# Editing a minibinder against a Bacillales tail protein

Picture a phenylalanine in a loop, with an aspartate and a lysine right behind it in the chain. It marks one edge of our site on a tail protein from Bacillales, beside strands rich in leucine, isoleucine and valine.

Here is the target: MPNRSERIIDYSVFLSDQDRYLGTATATLPEITYLVETIKGGGISGEIEAPSPGHTGVMNLSLKWRTMEKEAVELMAPKVHMLTLRASIQTFNTSTAEYNESALKITVRARPLGLSLGNLEPATTMETTNNFSVSYLMVELNGERILEIDKYNYVHRVFDKDYLEITKRNLAL

And here is our 82-residue starting binder: SKEVKKEKKELKKNFKQLEKELREIAKKGKGPLEQLAMMLAQTIFKAFASSDEVFKFKKEDLKELKEVKEESQKVIEKIKNN

Co-folded model of the target and the binder:
């Protein structure tokens, strides 16, 4: 049986504002963390730690390219890039004995943090890596929005529900 | 309300269980579905567990959280049936 830990899934990467294909890369997607605030008072003796709504920790994206070097340098331009990562995911349904395809689309607003040029050795693949700071992350599965985080507009949505909106309503009361 | 407090406890238990399931899926590999499972697990646990201690949810807010639970379960089922 194939070992899932050995499967490498590449994304097709596009510059979203121009629909321009940039190349194929493996990606290290952002970790989602919350900054913790200490809240004093509120009828409880001492301090309470709680997530700060709208204040996620640093979100980073890393793209390790298979096919390009010029586009990786272009992405070092000191501006926010809108990137779309697309993957077609093949799943097997054991109940129907059929393969199914799912379209995964990840949209980010990304600011360059650095570029690592790979090694130029015979018989090796050059592994150029772009690293980005991410301020916006949206994940769609078959066109359905699964996750949306926008640090500047205070959006934190899981499916159709914005957790920040729920928290804001409770804080106002 | 005693009824709302009981519903919060049950919902928190359900989200903790969903987080565990999503994290187990994420450990099976490094593919896009495993990455999605990890991102959902990170979001569900932190948002709900902390909100219950600091913010008082109204009854209608619990309905919305139950809907997120149901949608998360559908995603888990899709992944498990692959």
């Amino acid at each position: 049986m194939p070992n899932r830990s050995e499967r490498i899934i590449d994304y097709s990467v596009f510059l979203s504002d121009q629909d321009r294909y940039l190349g194929t890369a493996t990606a290290t997607l952002p970790e989602i963390t919350y900054l913790v605030e200490t809240i004093k008072g509120g009828g409880i003796s001492g301090e309470i730690e709680a997530p700060s709504p709208g204040h996620t920790g640093v979100m980073n994206l890393s793209l390790k390219w298979r096919t390009m070097e010029k586009e990786a340098v272009e992405l070092m331009a000191p501006k926010v890039h809108m990137l779309t990562l697309r993957a077609s995911i093949q799943t097997f349904n054991t109940s129907t004995a059929e393969y199914n395809e799912s379209a995964l689309k990840i949209t980010v607003r990304a600011r360059p943090l650095g570029l690592s040029l790979g090694n130029l050795e015979p018989a090796t693949t050059m592994e150029t890596t772009n690293n980005f700071s991410v301020s916006y992350l949206m994940v769609e599965l078959n066109g359905e929005r699964i996750l949306e985080i926008d640090k500047y507009n205070y959006v934190h949505r899981v499916f159709d529900k914005d957790y920040l909106e729920i928290t804001k309503r409770n804080l106002a009361l | 309300s005693k009824e709302v407090k009981k519903e919060k406890k049950e919902l928190k238990k359900n989200f903790k269980q969903l987080e565990k399931e999503l994290r187990e899926i994420a450990k099976k590999g490094k593919g896009p579905l495993e990455q999605l499972a990890m991102m959902l697990a990170q979001t569900i646990f932190k948002a709900f567990a902390s909100s219950d201690e600091v913010f008082k949810f109204k009854k209608e807010d619990l309905k919305e959280l139950k809907e997120v639970k149901e949608e998360s379960q559908k995603v888990i089922e899709k992944i498990k049936n692959n």

The binder lays its second helix across the strands, while its third runs past that phenylalanine, target F159. Every structure and outcome we discuss is computed, and nothing is measured. Each candidate edits the best design so far and is compared with it.

## Q35R

With Q35R, the binder is predicted to hold the target more loosely. The glutamine, in helix 2, hydrogen-bonds to target Y11 and the backbone of A27, and rests against L29. Arginine may be too long or too positive here, but the variant's placement is too uncertain to tell. We keep glutamine.

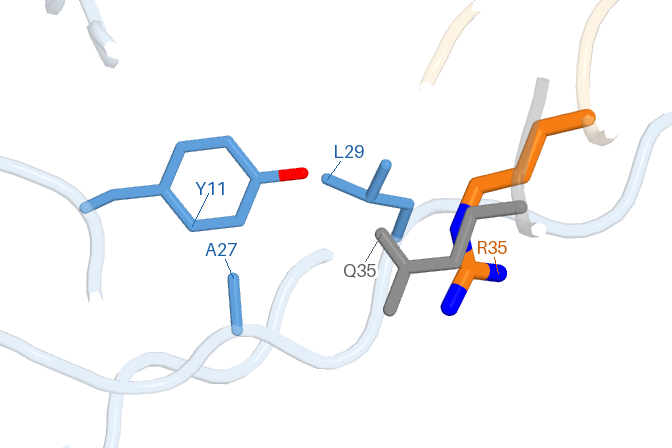
Q35R overlaid on the earlier pose near target Y11, A27 and L29, with the old side chain gray, the new one orange and target residues blue. These views use one predicted model apiece and draw its polar contacts as dashes; only those that persist from model to model count as bonds in the text.

## S50A

The S50A variant is likely to bind far more avidly. This helix 2 serine only grazes target P51, and alanine makes no lasting contact, so local contacts don't explain the gain. Alanine may steady the helix. Elsewhere, binder L36 and L40 reach target L141 and F159, respectively. We carry S50A forward.

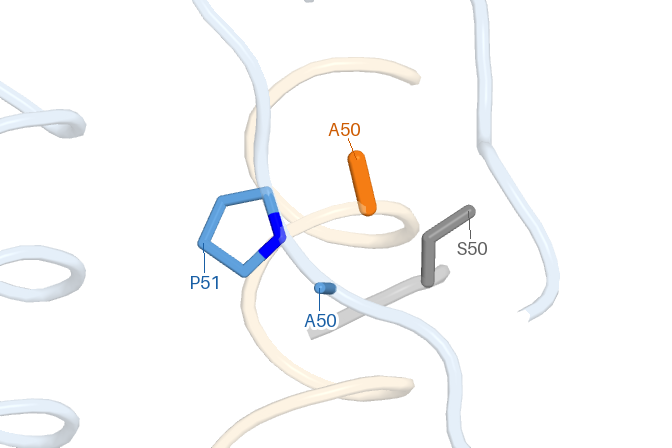
S50A beside the target's own A50 and P51.

## E71K

If E71K goes ahead, we expect it to outperform the best design so far. In helix 3, the glutamate sits near target E144, negative against negative. Lysine keeps the contact with target F159 and forms salt bridges with E144 and D160, plausibly turning repulsion into attraction. E71K stays.

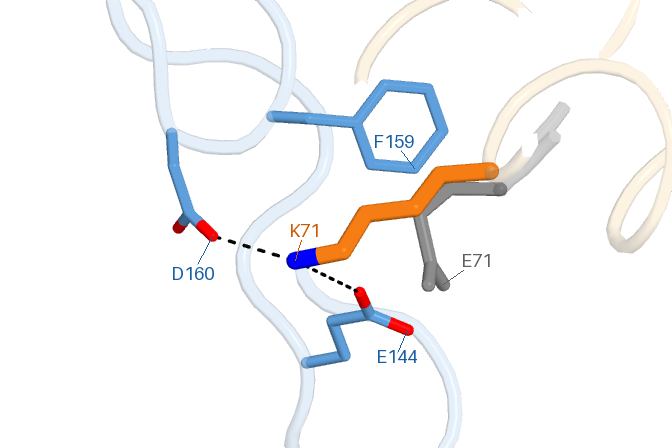
E71K with target E144, F159 and D160.

## L33W and T43L

We evaluate L33W with T43L, and predicted binding is weaker. Both sit in helix 2. Tryptophan extends leucine's contact with target I89 to S5, S102 and L141, while position 43 trades target I32 and L147 for I149 and V158. Binder Q35 loses its bond to target Y11. Either edit could be responsible, and we keep neither.

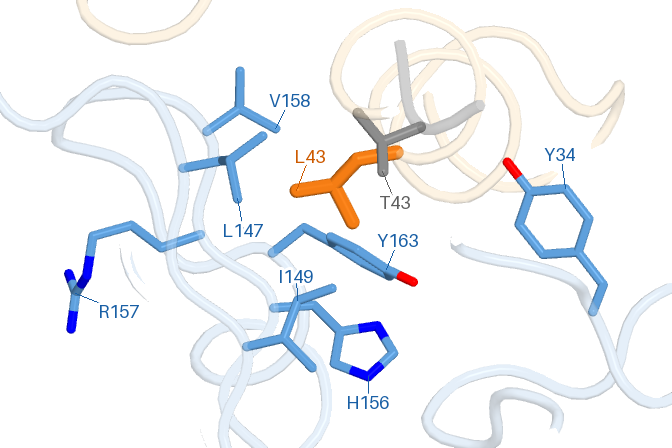
T43L amid target Y34, L147, I149, H156, V158 and Y163.

## L40R

Under L40R, computed binding is severely impaired. The helix 2 leucine lies against target I146 and F159. The model cannot place the variant reliably, but a charge probably suits that oily patch poorly. Leucine remains.

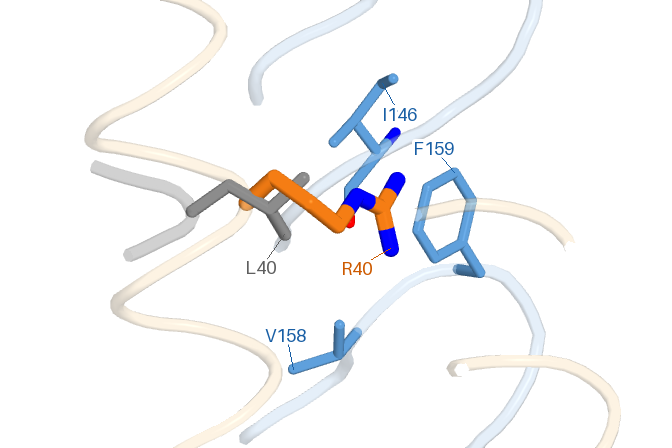
L40R overlaid on the earlier pose near target I146, V158 and F159.

## G31Y and A50V

With G31Y and A50V, the predicted grip is far looser. Binder G31, in the loop before helix 2, skims target I8, and binder A50 nestles against target P51, S52 and P53 in the current model. Either larger side chain might crowd its surroundings, though no dependable arrangement emerges to check this. We drop both.

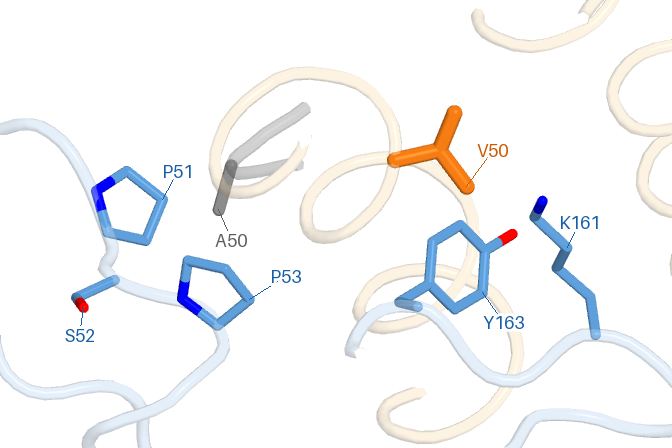
A50V overlaid on the earlier pose near target P51, S52, P53, K161 and Y163.

## A47L and F55E

As for A47L with F55E, this binder is expected to bind much more loosely. Along helix 2, leucine adds target V158 to alanine's contact with Y163, while glutamate gives up the ring's hold on target I166 and T167. Binder L40 also leaves target I146. Crowding or lost packing could explain it, and both edits go.

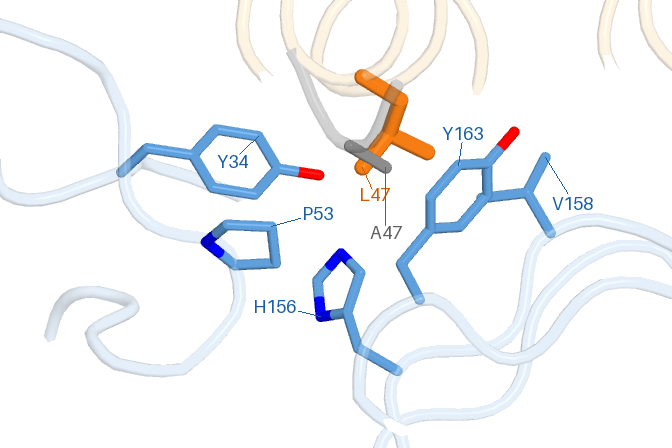
A47L among target Y34, P53, H156, V158 and Y163.

## Q35E

The Q35E variant is likely to bind about as well as the best design so far. Glutamate still lies against target L29 but loses the hydrogen bonds to Y11 and A27. Those bonds seem dispensable, at least when the side chain keeps its size. Glutamine stays.

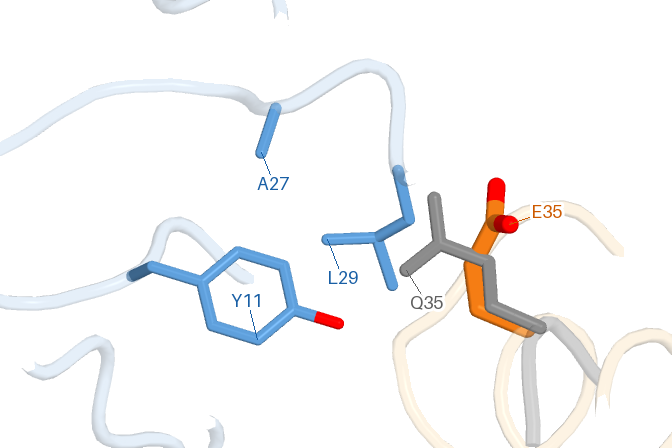
Q35E with target Y11, A27 and L29.

## L36V and S72M

If L36V and S72M go in, the best design so far is predicted to be outperformed. In helix 2, position 36 moves from target L141 and I146 to L104 and V139. In helix 3, methionine settles against target F159, which serine merely brushes. Both offer nonpolar surface to nonpolar partners, and we cannot divide the credit. Both go forward.

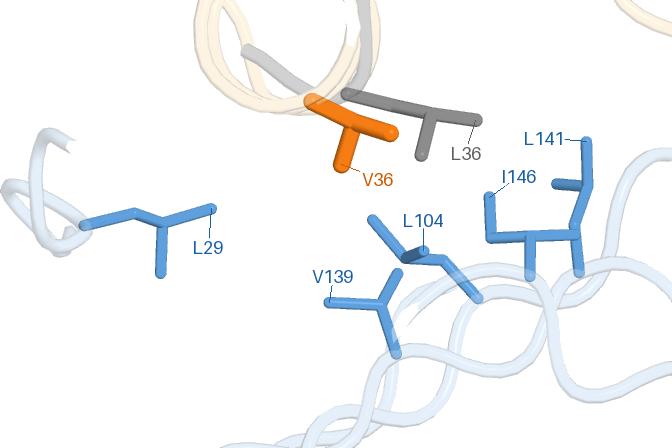
L36V among target L29, L104, V139, L141 and I146.

## M39F

We evaluate M39F, and the model has it binding much more weakly. Methionine, in helix 2, touches target L29, P30, I32 and L147. Phenylalanine keeps them all and adds L137 and V139, so lost packing is no explanation. Perhaps a rigid ring strains a space that a flexible chain fits. We keep methionine.

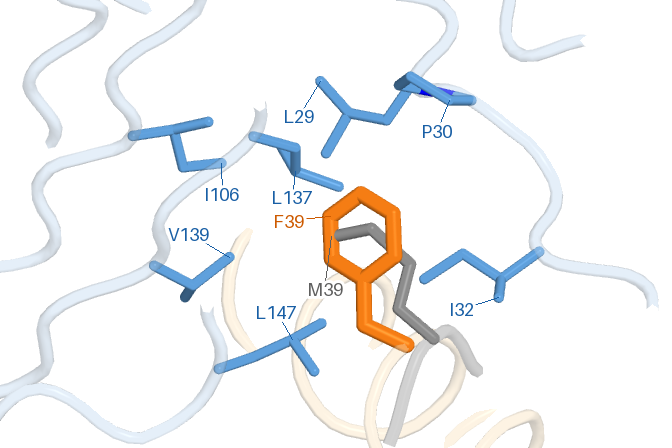
M39F among target L29, P30, I32, L137, V139 and L147.

## E34S and L40N

Under E34S and L40N, predicted binding is heavily impaired. Binder position 34, in helix 2, has no lasting target contact either way. Asparagine only skims target I146 and L147, where leucine sits firmly on I146. Given L40R, polarity at 40 is the likelier cause, though it isn't isolated here. Neither edit stays.

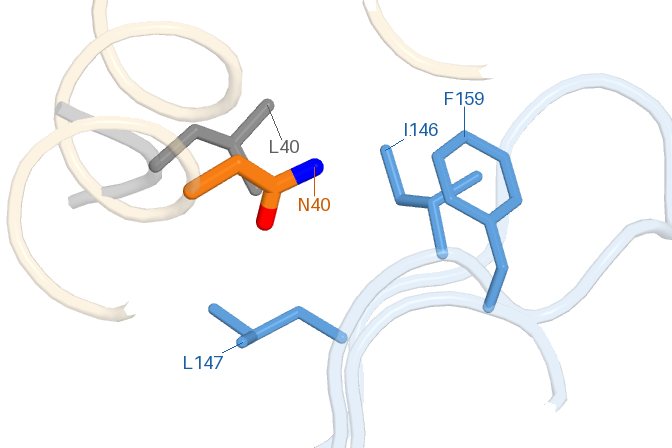
L40N near target I146, L147 and F159.

## I44V and F55H

With I44V and F55H, the modelled grip is about the same as before. Position 44, in helix 2, loses only a glancing touch on target V158. Histidine gives up phenylalanine's contact with target P53 but keeps I166 and hydrogen-bonds to T167, perhaps an even trade. We adopt neither.

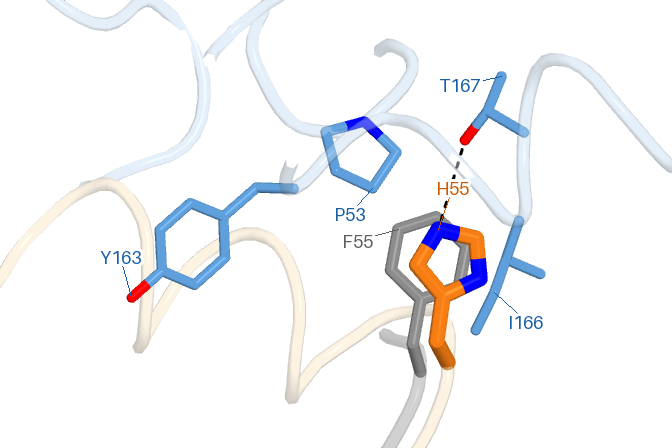
F55H near target P53, Y163, I166 and T167.

## V36F

Turning to V36F, we expect it to bind much like the best design so far. The ring keeps target L104 and V139 and adds L141 and I146, while neighbouring contacts reshuffle. This patch apparently accepts nonpolar side chains of quite different sizes. Valine remains.

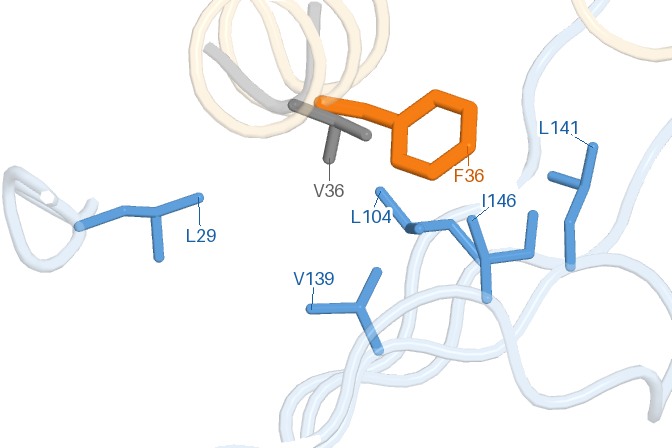
V36F among target L29, L104, V139, L141 and I146.

## Q42K

The Q42K variant is likely to bind far less avidly. The helix 2 glutamine touches target E31 and I32 and hydrogen-bonds to the I32 backbone. Lysine gains a salt bridge with E31 but loses that bond, and binder K71 loses its bridge to target E144. The new charge pair apparently cannot compensate, so glutamine stays.

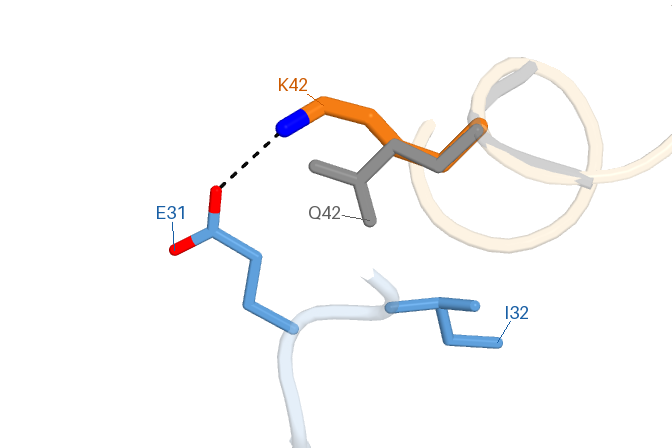
Q42K with target E31 and I32.

## L33G and N82D

If L33G and N82D go ahead, we predict a match for the best design so far. Glycine nearly abandons target I89. At the binder's C-terminus, asparagine only grazes target R4 and T91, whereas aspartate hydrogen-bonds with F92 and T94. The effects may cancel, or both may be small. We take neither.

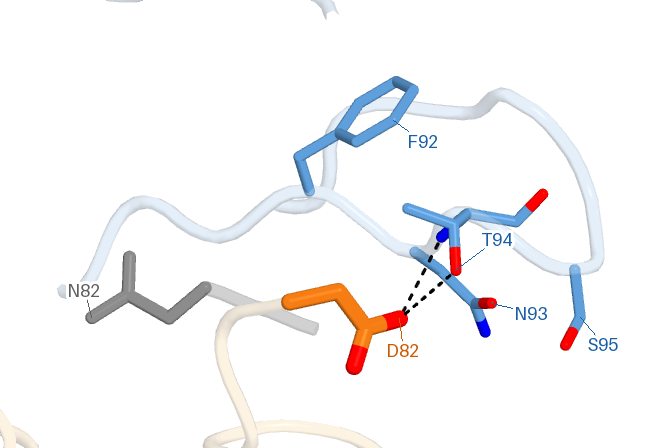
N82D near target F92, N93, T94 and S95, with the old binder overlaid on the new pose.

## Q35N and F55W

We evaluate Q35N with F55W, and computed binding is far weaker. The shorter asparagine still touches target L29 but loses the backbone bonds to A27 and L29. Tryptophan loses phenylalanine's contacts with target P53 and I166. Since Q35E sheds hydrogen bonds harmlessly, we might suspect tryptophan, but this pair cannot settle it. Both are dropped.

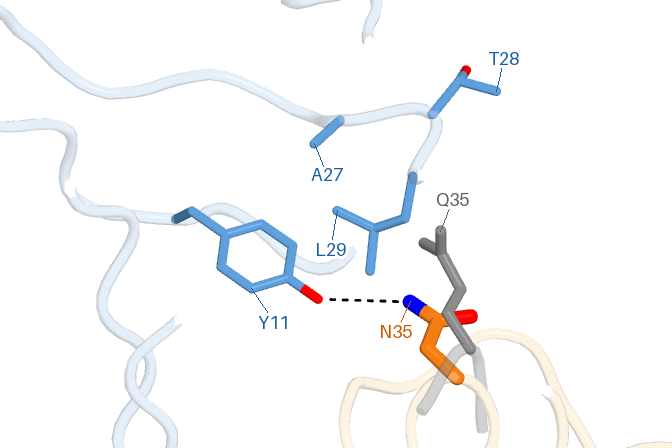
Q35N near target Y11, A27, T28 and L29.

## K71Y and K78Q

Under K71Y and K78Q, binding is predicted to be greatly impaired. Tyrosine touches target F159 and D160 and hydrogen-bonds to E144, but both salt bridges vanish. Further along helix 3, position 78 only brushes the target around N142, before and after. Losing the charge at 71 is the likelier cause, consistent with E71K. We keep both lysines.

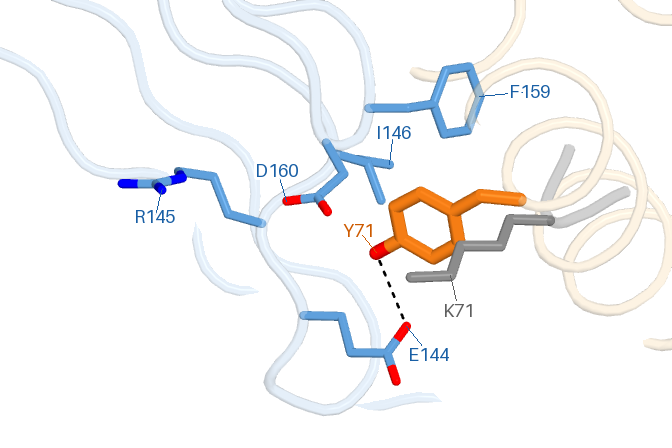
K71Y among target E144, R145, I146, F159 and D160.

## What this target wants

The overall best design carries L36V, S50A, E71K and S72M. Its interface is modelled with confidence, and its predicted binding is far stronger than the starting binder's.

Here is its sequence: SKEVKKEKKELKKNFKQLEKELREIAKKGKGPLEQVAMMLAQTIFKAFAASDEVFKFKKEDLKELKEVKEKMQKVIEKIKNN

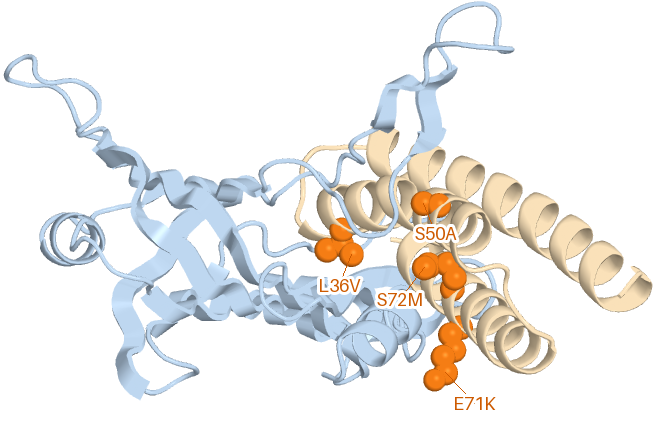
The final complex, with the target pale blue, the binder pale orange and side chains that differ from the start as orange spheres.

Along binder helix 2, the predictions favor a nonpolar core: valine or phenylalanine at 36 against target L104 and V139, flexible methionine at 39, and leucine at 40 against target I146. They prefer glutamine at 42, bonded to the target's I32 backbone, glutamine or glutamate at 35, and alanine over serine at 50. More tentatively, they favor a modest ring at 55, against target I166.

Along helix 3, they favor a positive charge at 71, facing target E144 and D160. Methionine at 72, against target F159, belongs to a favorable pair of edits but is untested alone.

They argue against arginine at 35, phenylalanine at 39, charged or polar residues at 40, and lysine at 42. Extra bulk at 31, 47 or 50 is suspect, though tried only in paired edits. And as M39F shows, touching more of this target need not improve predicted binding.